# Fitting an antibody to a heavy-metal-associated domain

How does an antibody grip a surface that mixes histidines, sulfur-containing side chains, charges and exposed backbone? This site on a heavy-metal-associated domain-containing protein from Blautia sp. poses that problem: covering a polar group strips away its water, a cost that new contacts must repay.

Target: NKTLVKVTVNVEGMMCGHCEAHVNKAIQAAFGAEDVVSSHENGTTVFSVPEKVDEAKVEEVIKEAGYEFKGITQE

Starting antibody Fv: VH: QVQLQQPGAELVKPGASVKLSCKASGYTFTKDVAHWVKQRPGRGLEWIGRIDTAKDKTAYNEKFKSKATLTVDKPSSTAYMALSSLTSADSAVYYCARALHEDYYVLHYWGQGTTLTVSS VL: QAVVTQESALTTSPGETVTLTCRSSTGAIKDYSPVNWVQEKPDHLFTGLIGGMFERIPGVPARFSGSLIGDKAALTITGGQTEDEAIYFCALMRNGELVFGGGTKLTVL

Backbone model:
Amino acid sequence: NKTLVKVTVNVEGMMCGHCEAHVNKAIQAAFGAEDVVSSHENGTTVFSVPEKVDEAKVEEVIKEAGYEFKGITQE
Amino acid sequence: QVQLQQPGAELVKPGASVKLSCKASGYTFTKDVAHWVKQRPGRGLEWIGRIDTAKDKTAYNEKFKSKATLTVDKPSSTAYMALSSLTSADSAVYYCARALHEDYYVLHYWGQGTTLTVSS
Amino acid sequence: QAVVTQESALTTSPGETVTLTCRSSTGAIKDYSPVNWVQEKPDHLFTGLIGGMFERIPGVPARFSGSLIGDKAALTITGGQTEDEAIYFCALMRNGELVFGGGTKLTVL
Repeated sequence: NKTLVKVTVNVEGMMCGHCEAHVNKAIQAAFGAEDVVSSHENGTTVFSVPEKVDEAKVEEVIKEAGYEFKGITQE
Repeated sequence: QVQLQQPGAELVKPGASVKLSCKASGYTFTKDVAHWVKQRPGRGLEWIGRIDTAKDKTAYNEKFKSKATLTVDKPSSTAYMALSSLTSADSAVYYCARALHEDYYVLHYWGQGTTLTVSS
Repeated sequence: QAVVTQESALTTSPGETVTLTCRSSTGAIKDYSPVNWVQEKPDHLFTGLIGGMFERIPGVPARFSGSLIGDKAALTITGGQTEDEAIYFCALMRNGELVFGGGTKLTVL
């Protein structure tokens, strides 16, 4: 049974919808994920992938996009 | 025509504190970000920190966390930076730069800087 | 502790195209990396040129453009003019903080 891994990233520094779109683009570019959802109100970015991602790579992508990485959960 | 007004100069004694101002005019900045930048001769530019004027949230360069405190007065569109326990190393030109709402990392507008001299 | 590196000086002539570069010690600059280019002219006159994801700030002459060249951010001045003689800083927004390069002194002869 194929089960996608849900990745939830805690992100600080997003201020509005433009910031959400920016983080979505960065995650899409780095991991090829579609349907990335970022919420500046919740401080989260959520996406799904076929296999667990390298958490250090996610942290680097968030930092390089200009935001603060505050944690990650993969399930 | 957007203008960021900073006092041209401040002269203070070592050990004192100072509060530098950056007043925006030309339109109302109800949702912007004020950045503060230090320039010393031969040392380039150092980012001190920023404050989101709508949410009163701050971020600081670690080097300046114990030196600088950023605040805003929204009715007057004025951002402030307080510098404490001044030494000669704090003598510099201090700029404010304001970022428009959704592009907080874009340095749209710059003040002309305040020259701070810390001297006995 | 990112270090941002720029050429210390470049020389060009009126009408020529010149490209200034900006490199990060943390790795390749990405097309989603926020990069600012700022011009300093005499008496501490700072003007923002490029911001966000390589976009010209409104009101900036069209001869200024931002781009990504390999691993580096680039500021290109197409058809440079004598008034473009200035110091040009890049600044990267990384991990919620801005880091400035050392600046490039552009001489136009």

H: and L: mark the antibody's heavy and light chains, and unprefixed residues belong to the target. Numbering runs sequentially along each chain. Every structure and effect on binding here is computed, not measured.

## The histidines and the Gly66 loop

What does L:Met53Asp/L:Met93Leu do to the starting design?

Result: Predicted binding is stronger, and this variant becomes the running best. Where methionine rested against His22, L:Asp53 hydrogen-bonds to His18 and His22, while L:Leu93 keeps the contact with Gly66. A carboxylate plausibly suits these histidines, though neither swap is tested alone.

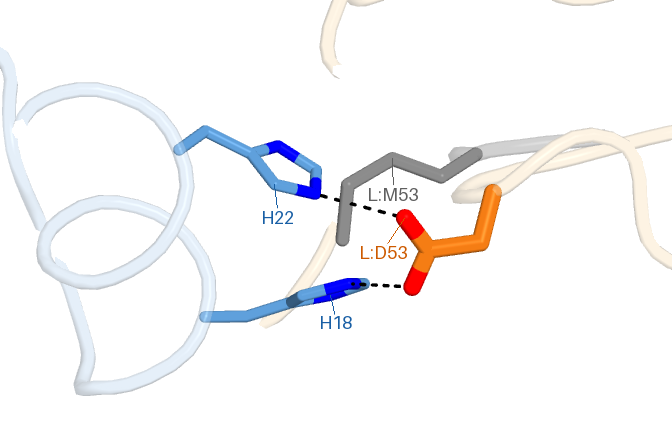
L:Met53Asp beside His18 and His22, with the old binder overlaid on the new pose, the old side chain gray, the new orange and target residues blue. Dashes in these pictures mark polar contacts in a single prediction; the discussion ignores those that don't recur across predictions.

How does L:Gly27Val/L:Asp53Asn compare with the running best?

Result: The pair is predicted to diminish binding greatly and is dropped. L:Val27 meets Glu64 more fully than glycine did, but L:Asn53 bonds only to His22. Losing the charge and the His18 bond may outweigh the added packing.

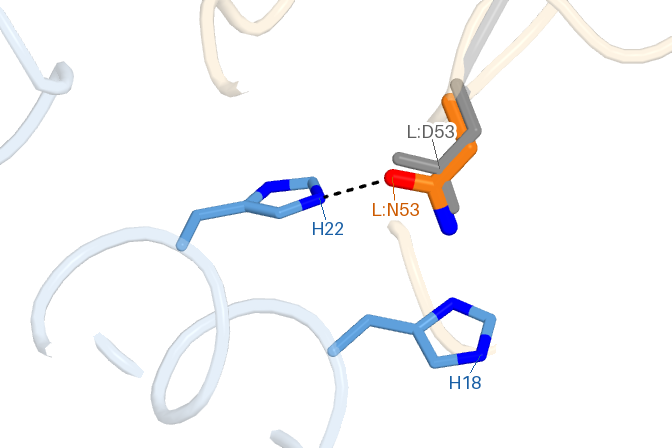
L:Asp53Asn with His18 and His22.

What follows from L:Tyr32Phe/L:Asn95Leu?

Result: Predicted binding is far weaker, so the running best stands. L:Tyr32 lay against His22, Lys25 and Ala26, while the L:Asn95 backbone bonded to those of Lys63 and Gly66. The variant cannot be placed reliably on the target, so contacts cannot explain the loss.

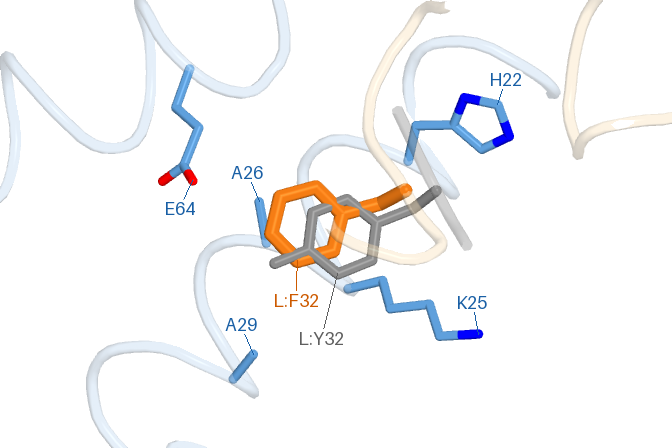
L:Tyr32Phe with His22, Lys25, Ala26, Ala29 and Glu64.

How does H:Arg50Ile/L:Asn95Ser fare?

Result: It is set aside, with much weaker predicted binding. H:Ile50 loses arginine's faint contact with Met15, and L:Ser95 keeps the backbone bond to Gly66 but lets go of Lys63. The whole antibody also shifts, making the cause hard to locate.

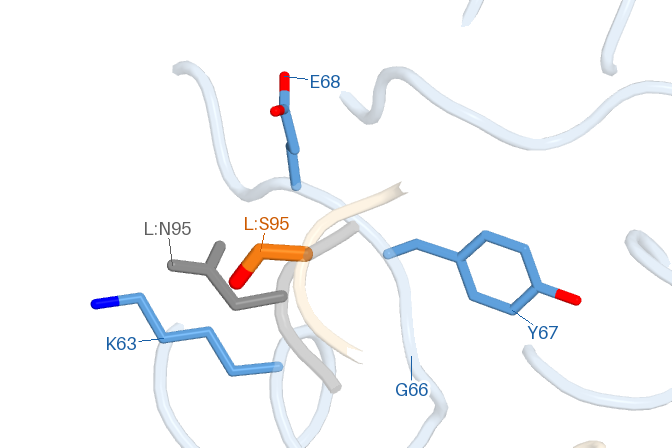
L:Asn95Ser with Lys63, Gly66, Tyr67 and Glu68.

What about L:Thr26His/L:Asp53Ser?

Result: These swaps are predicted to diminish binding and are not kept. L:His26 loses threonine's hydrogen bond to Glu64, while L:Ser53 gives up the histidine bonds and only grazes His22. Short, neutral serine is probably a poor substitute for the carboxylate, though either swap could contribute.

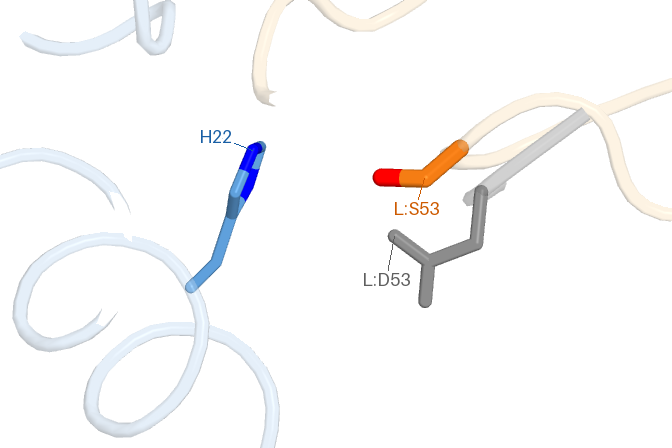
L:Asp53Ser near His22, with the old binder overlaid on the new pose.

## The helix faces around Lys25 and Glu64

What does L:Tyr32Ser do alone?

Result: Predicted binding is far weaker, and tyrosine stays. Its ring spanned His22, Lys25 and Ala26, whereas serine reaches only Lys25. A new salt bridge from L:Asp31 to Lys25 does not compensate, suggesting that this helix needs broad coverage.

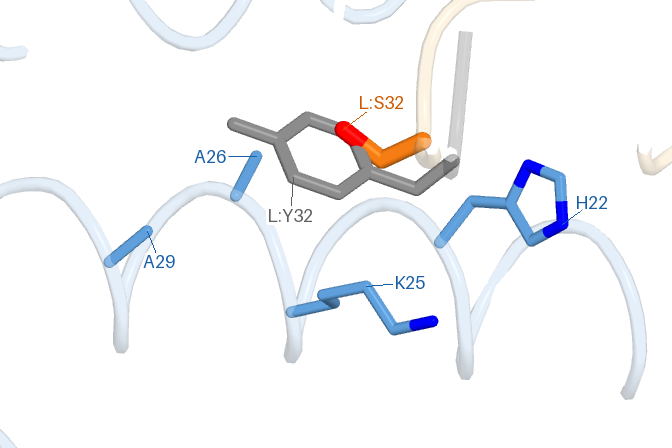
L:Tyr32Ser with His22, Lys25, Ala26 and Ala29.

And L:Arg94Tyr alone?

Result: This swap is predicted to boost binding and joins the running best. Arginine formed salt bridges with Glu60 and Glu64; tyrosine hydrogen-bonds to Glu60 and still lies against Lys63 and Glu64. Exposed salt bridges often earn little in water, and a ring may better cover the carbon stems of these charged residues.

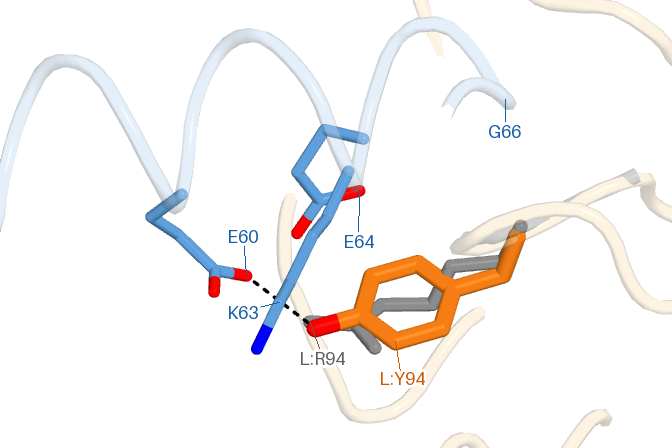
L:Arg94Tyr with Glu60, Lys63, Glu64 and Gly66.

What happens with L:Leu93Phe/L:Gly96Ala?

Result: Predicted binding is weaker, and neither swap is kept. L:Phe93 still touches Gly66, and L:Ala96 retains its backbone bond there while reaching Glu68. Elsewhere, L:Tyr32 leaves His22 and gains Glu64, so the extra bulk may disturb the neighboring loop's fit.

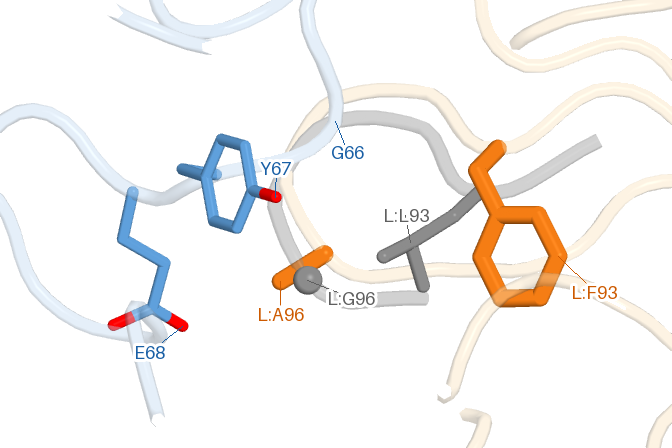
L:Leu93Phe/L:Gly96Ala with Gly66, Tyr67 and Glu68.

Where does H:Lys57Glu/L:Thr26Ser lead?

Result: Predicted binding is about the same, and the running best stays. H:Glu57 loses lysine's salt bridge to Glu12, and L:Ser26 loses threonine's hydrogen bond to Glu64. Either those links matter little, or new contacts, such as L:Leu93 against Tyr67, offset them.

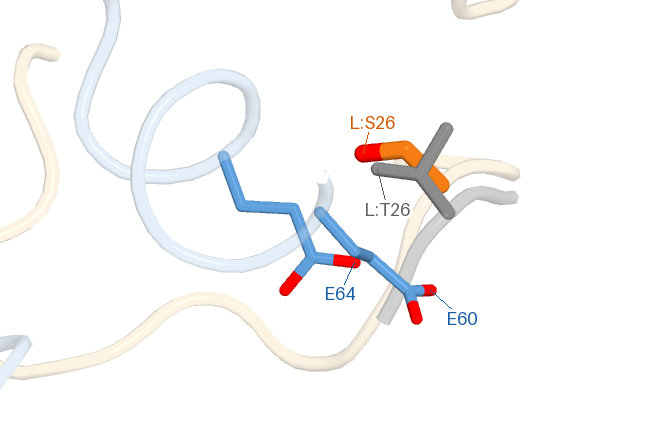
L:Thr26Ser with Glu60 and Glu64.

What is the effect of H:Asp103Glu/L:Tyr32Arg?

Result: The variant is predicted to diminish binding sharply and is discarded. H:Glu103 loses aspartate's hydrogen bond to His18. L:Arg32 makes a backbone hydrogen bond with His22, but replaces the ring's packing with a positive charge near Lys25, which probably repels it.

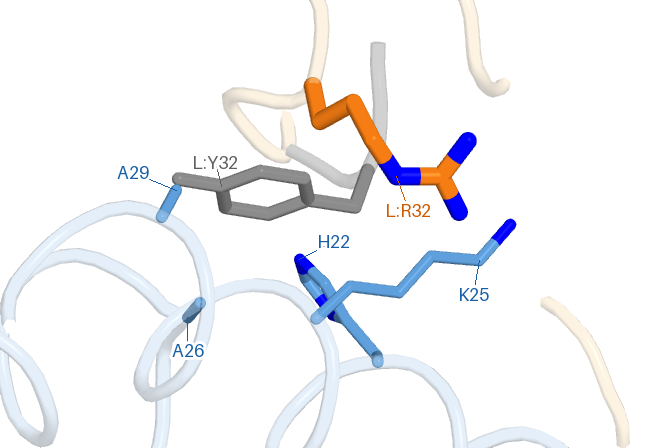
L:Tyr32Arg with His22, Lys25, Ala26 and Ala29.

How does L:Gly27Phe/L:Pro34Ile compare?

Result: Predicted binding is stronger, and both swaps enter the running best. L:Phe27 lies against Glu64, where glycine offered a backbone hydrogen bond. L:Ile34 meets His22, whereas proline touched Ala65. Added nonpolar coverage of the helices may explain the gain, though the credit cannot be divided.

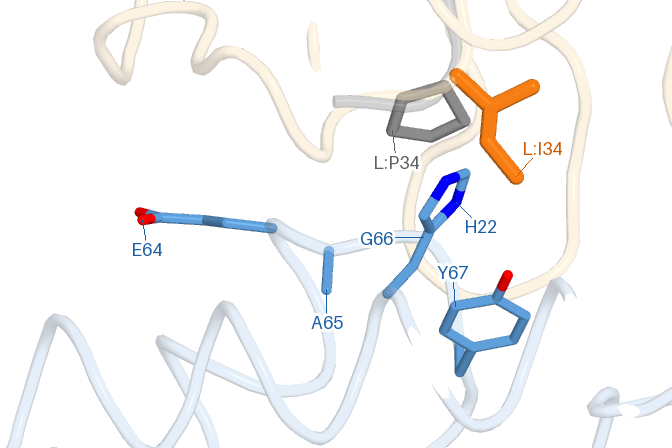
L:Pro34Ile with His22, Glu64, Ala65, Gly66 and Tyr67.

What comes of L:Tyr32Phe/L:Ser33Thr?

Result: Predicted binding is essentially unchanged, so the running best holds. L:Phe32 covers His22, Lys25 and Ala26 as tyrosine did, and L:Thr33, like serine, merely brushes Glu64. The tyrosine hydroxyl looks dispensable here. That casts suspicion on L:Asn95Leu in the earlier phenylalanine variant, although the surrounding design has since changed.

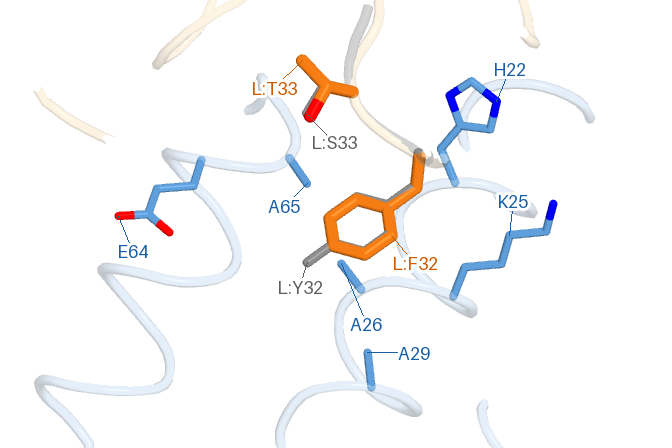
L:Tyr32Phe/L:Ser33Thr with His22, Lys25, Ala26, Ala29, Glu64 and Ala65.

What does L:Phe27Gln/L:Tyr94Ile do?

Result: Much weaker predicted binding rules this pair out. L:Gln27 stays against Glu64 and adds a hydrogen bond to its backbone, but L:Ile94 only skims Lys63 and Gly66. Losing tyrosine's coverage of Lys63 and Glu64 is a likely cause, though the salt bridge from L:Asp31 to Lys25 also disappears.

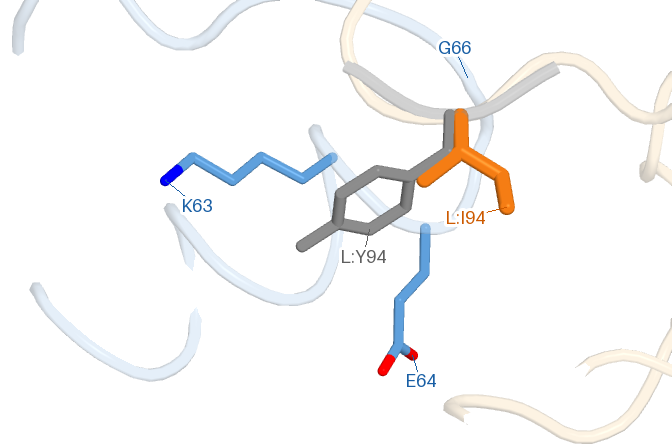
L:Tyr94Ile with Lys63, Glu64 and Gly66.

## The Met15 and Cys16 loop

How does H:Glu102Tyr/H:Asp103Gln fare?

Result: Predicted binding hardly moves, and the swaps are not adopted. H:Tyr102 trades glutamate's Cys16 contact for packing and a backbone hydrogen bond at His18, while H:Gln103 loses aspartate's bond to that histidine. The changes may cancel.

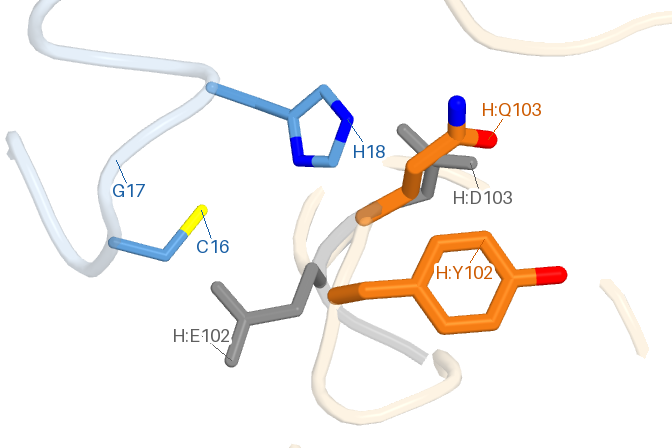
H:Glu102Tyr/H:Asp103Gln with Cys16, Gly17 and His18.

What happens with H:Tyr104Phe/L:Leu93Tyr?

Result: The pair is predicted to diminish binding, leaving the running best in place. H:Phe104 keeps tyrosine's contacts with Met15 and Cys16, but L:Tyr93 only grazes the target where leucine sat against Gly66 and Tyr67. L:Asp53 also loses its His18 bond. A ring may fit poorly in place of L:Leu93, though no variant isolates this.

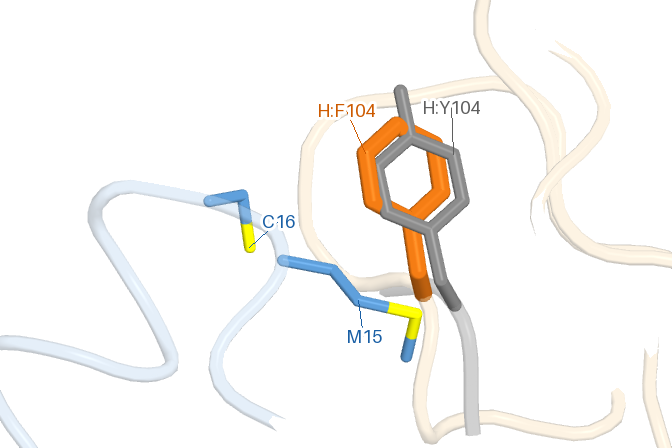
H:Tyr104Phe with Met15 and Cys16.

## The whole interface

The overall best design carries L:Gly27Phe/L:Pro34Ile/L:Met53Asp/L:Met93Leu/L:Arg94Tyr and an unchanged heavy chain. Its interface is confidently modelled, and its predicted binding is far stronger than the starting design's.

Final design: VH: QVQLQQPGAELVKPGASVKLSCKASGYTFTKDVAHWVKQRPGRGLEWIGRIDTAKDKTAYNEKFKSKATLTVDKPSSTAYMALSSLTSADSAVYYCARALHEDYYVLHYWGQGTTLTVSS VL: QAVVTQESALTTSPGETVTLTCRSSTFAIKDYSIVNWVQEKPDHLFTGLIGGDFERIPGVPARFSGSLIGDKAALTITGGQTEDEAIYFCALLYNGELVFGGGTKLTVL

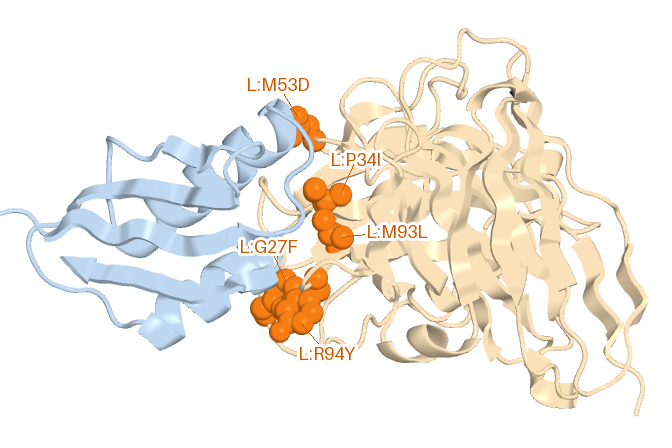
The final complex, with the target pale blue, the binder pale orange and side chains that differ from the start as orange spheres.

The predictions favor aromatic rings across the target's helices, most clearly L:Tyr32 over His22, Lys25 and Ala26, where phenylalanine can also serve, and L:Tyr94 over Lys63 and Glu64. Paired swaps support a carboxylate, L:Asp53, for His18 and His22, along with nonpolar L:Phe27, L:Ile34 and L:Leu93. L:Asn95 and L:Gly96 supply backbone bonds to Lys63 and Gly66, while the H:Tyr104 ring covers Met15 and Cys16.

They argue against a small or positively charged replacement for L:Tyr32. With less certainty about each individual swap, they also disfavor neutralizing L:Asp53, replacing L:Asn95, trading L:Tyr94 for isoleucine, or enlarging L:Leu93 to a ring.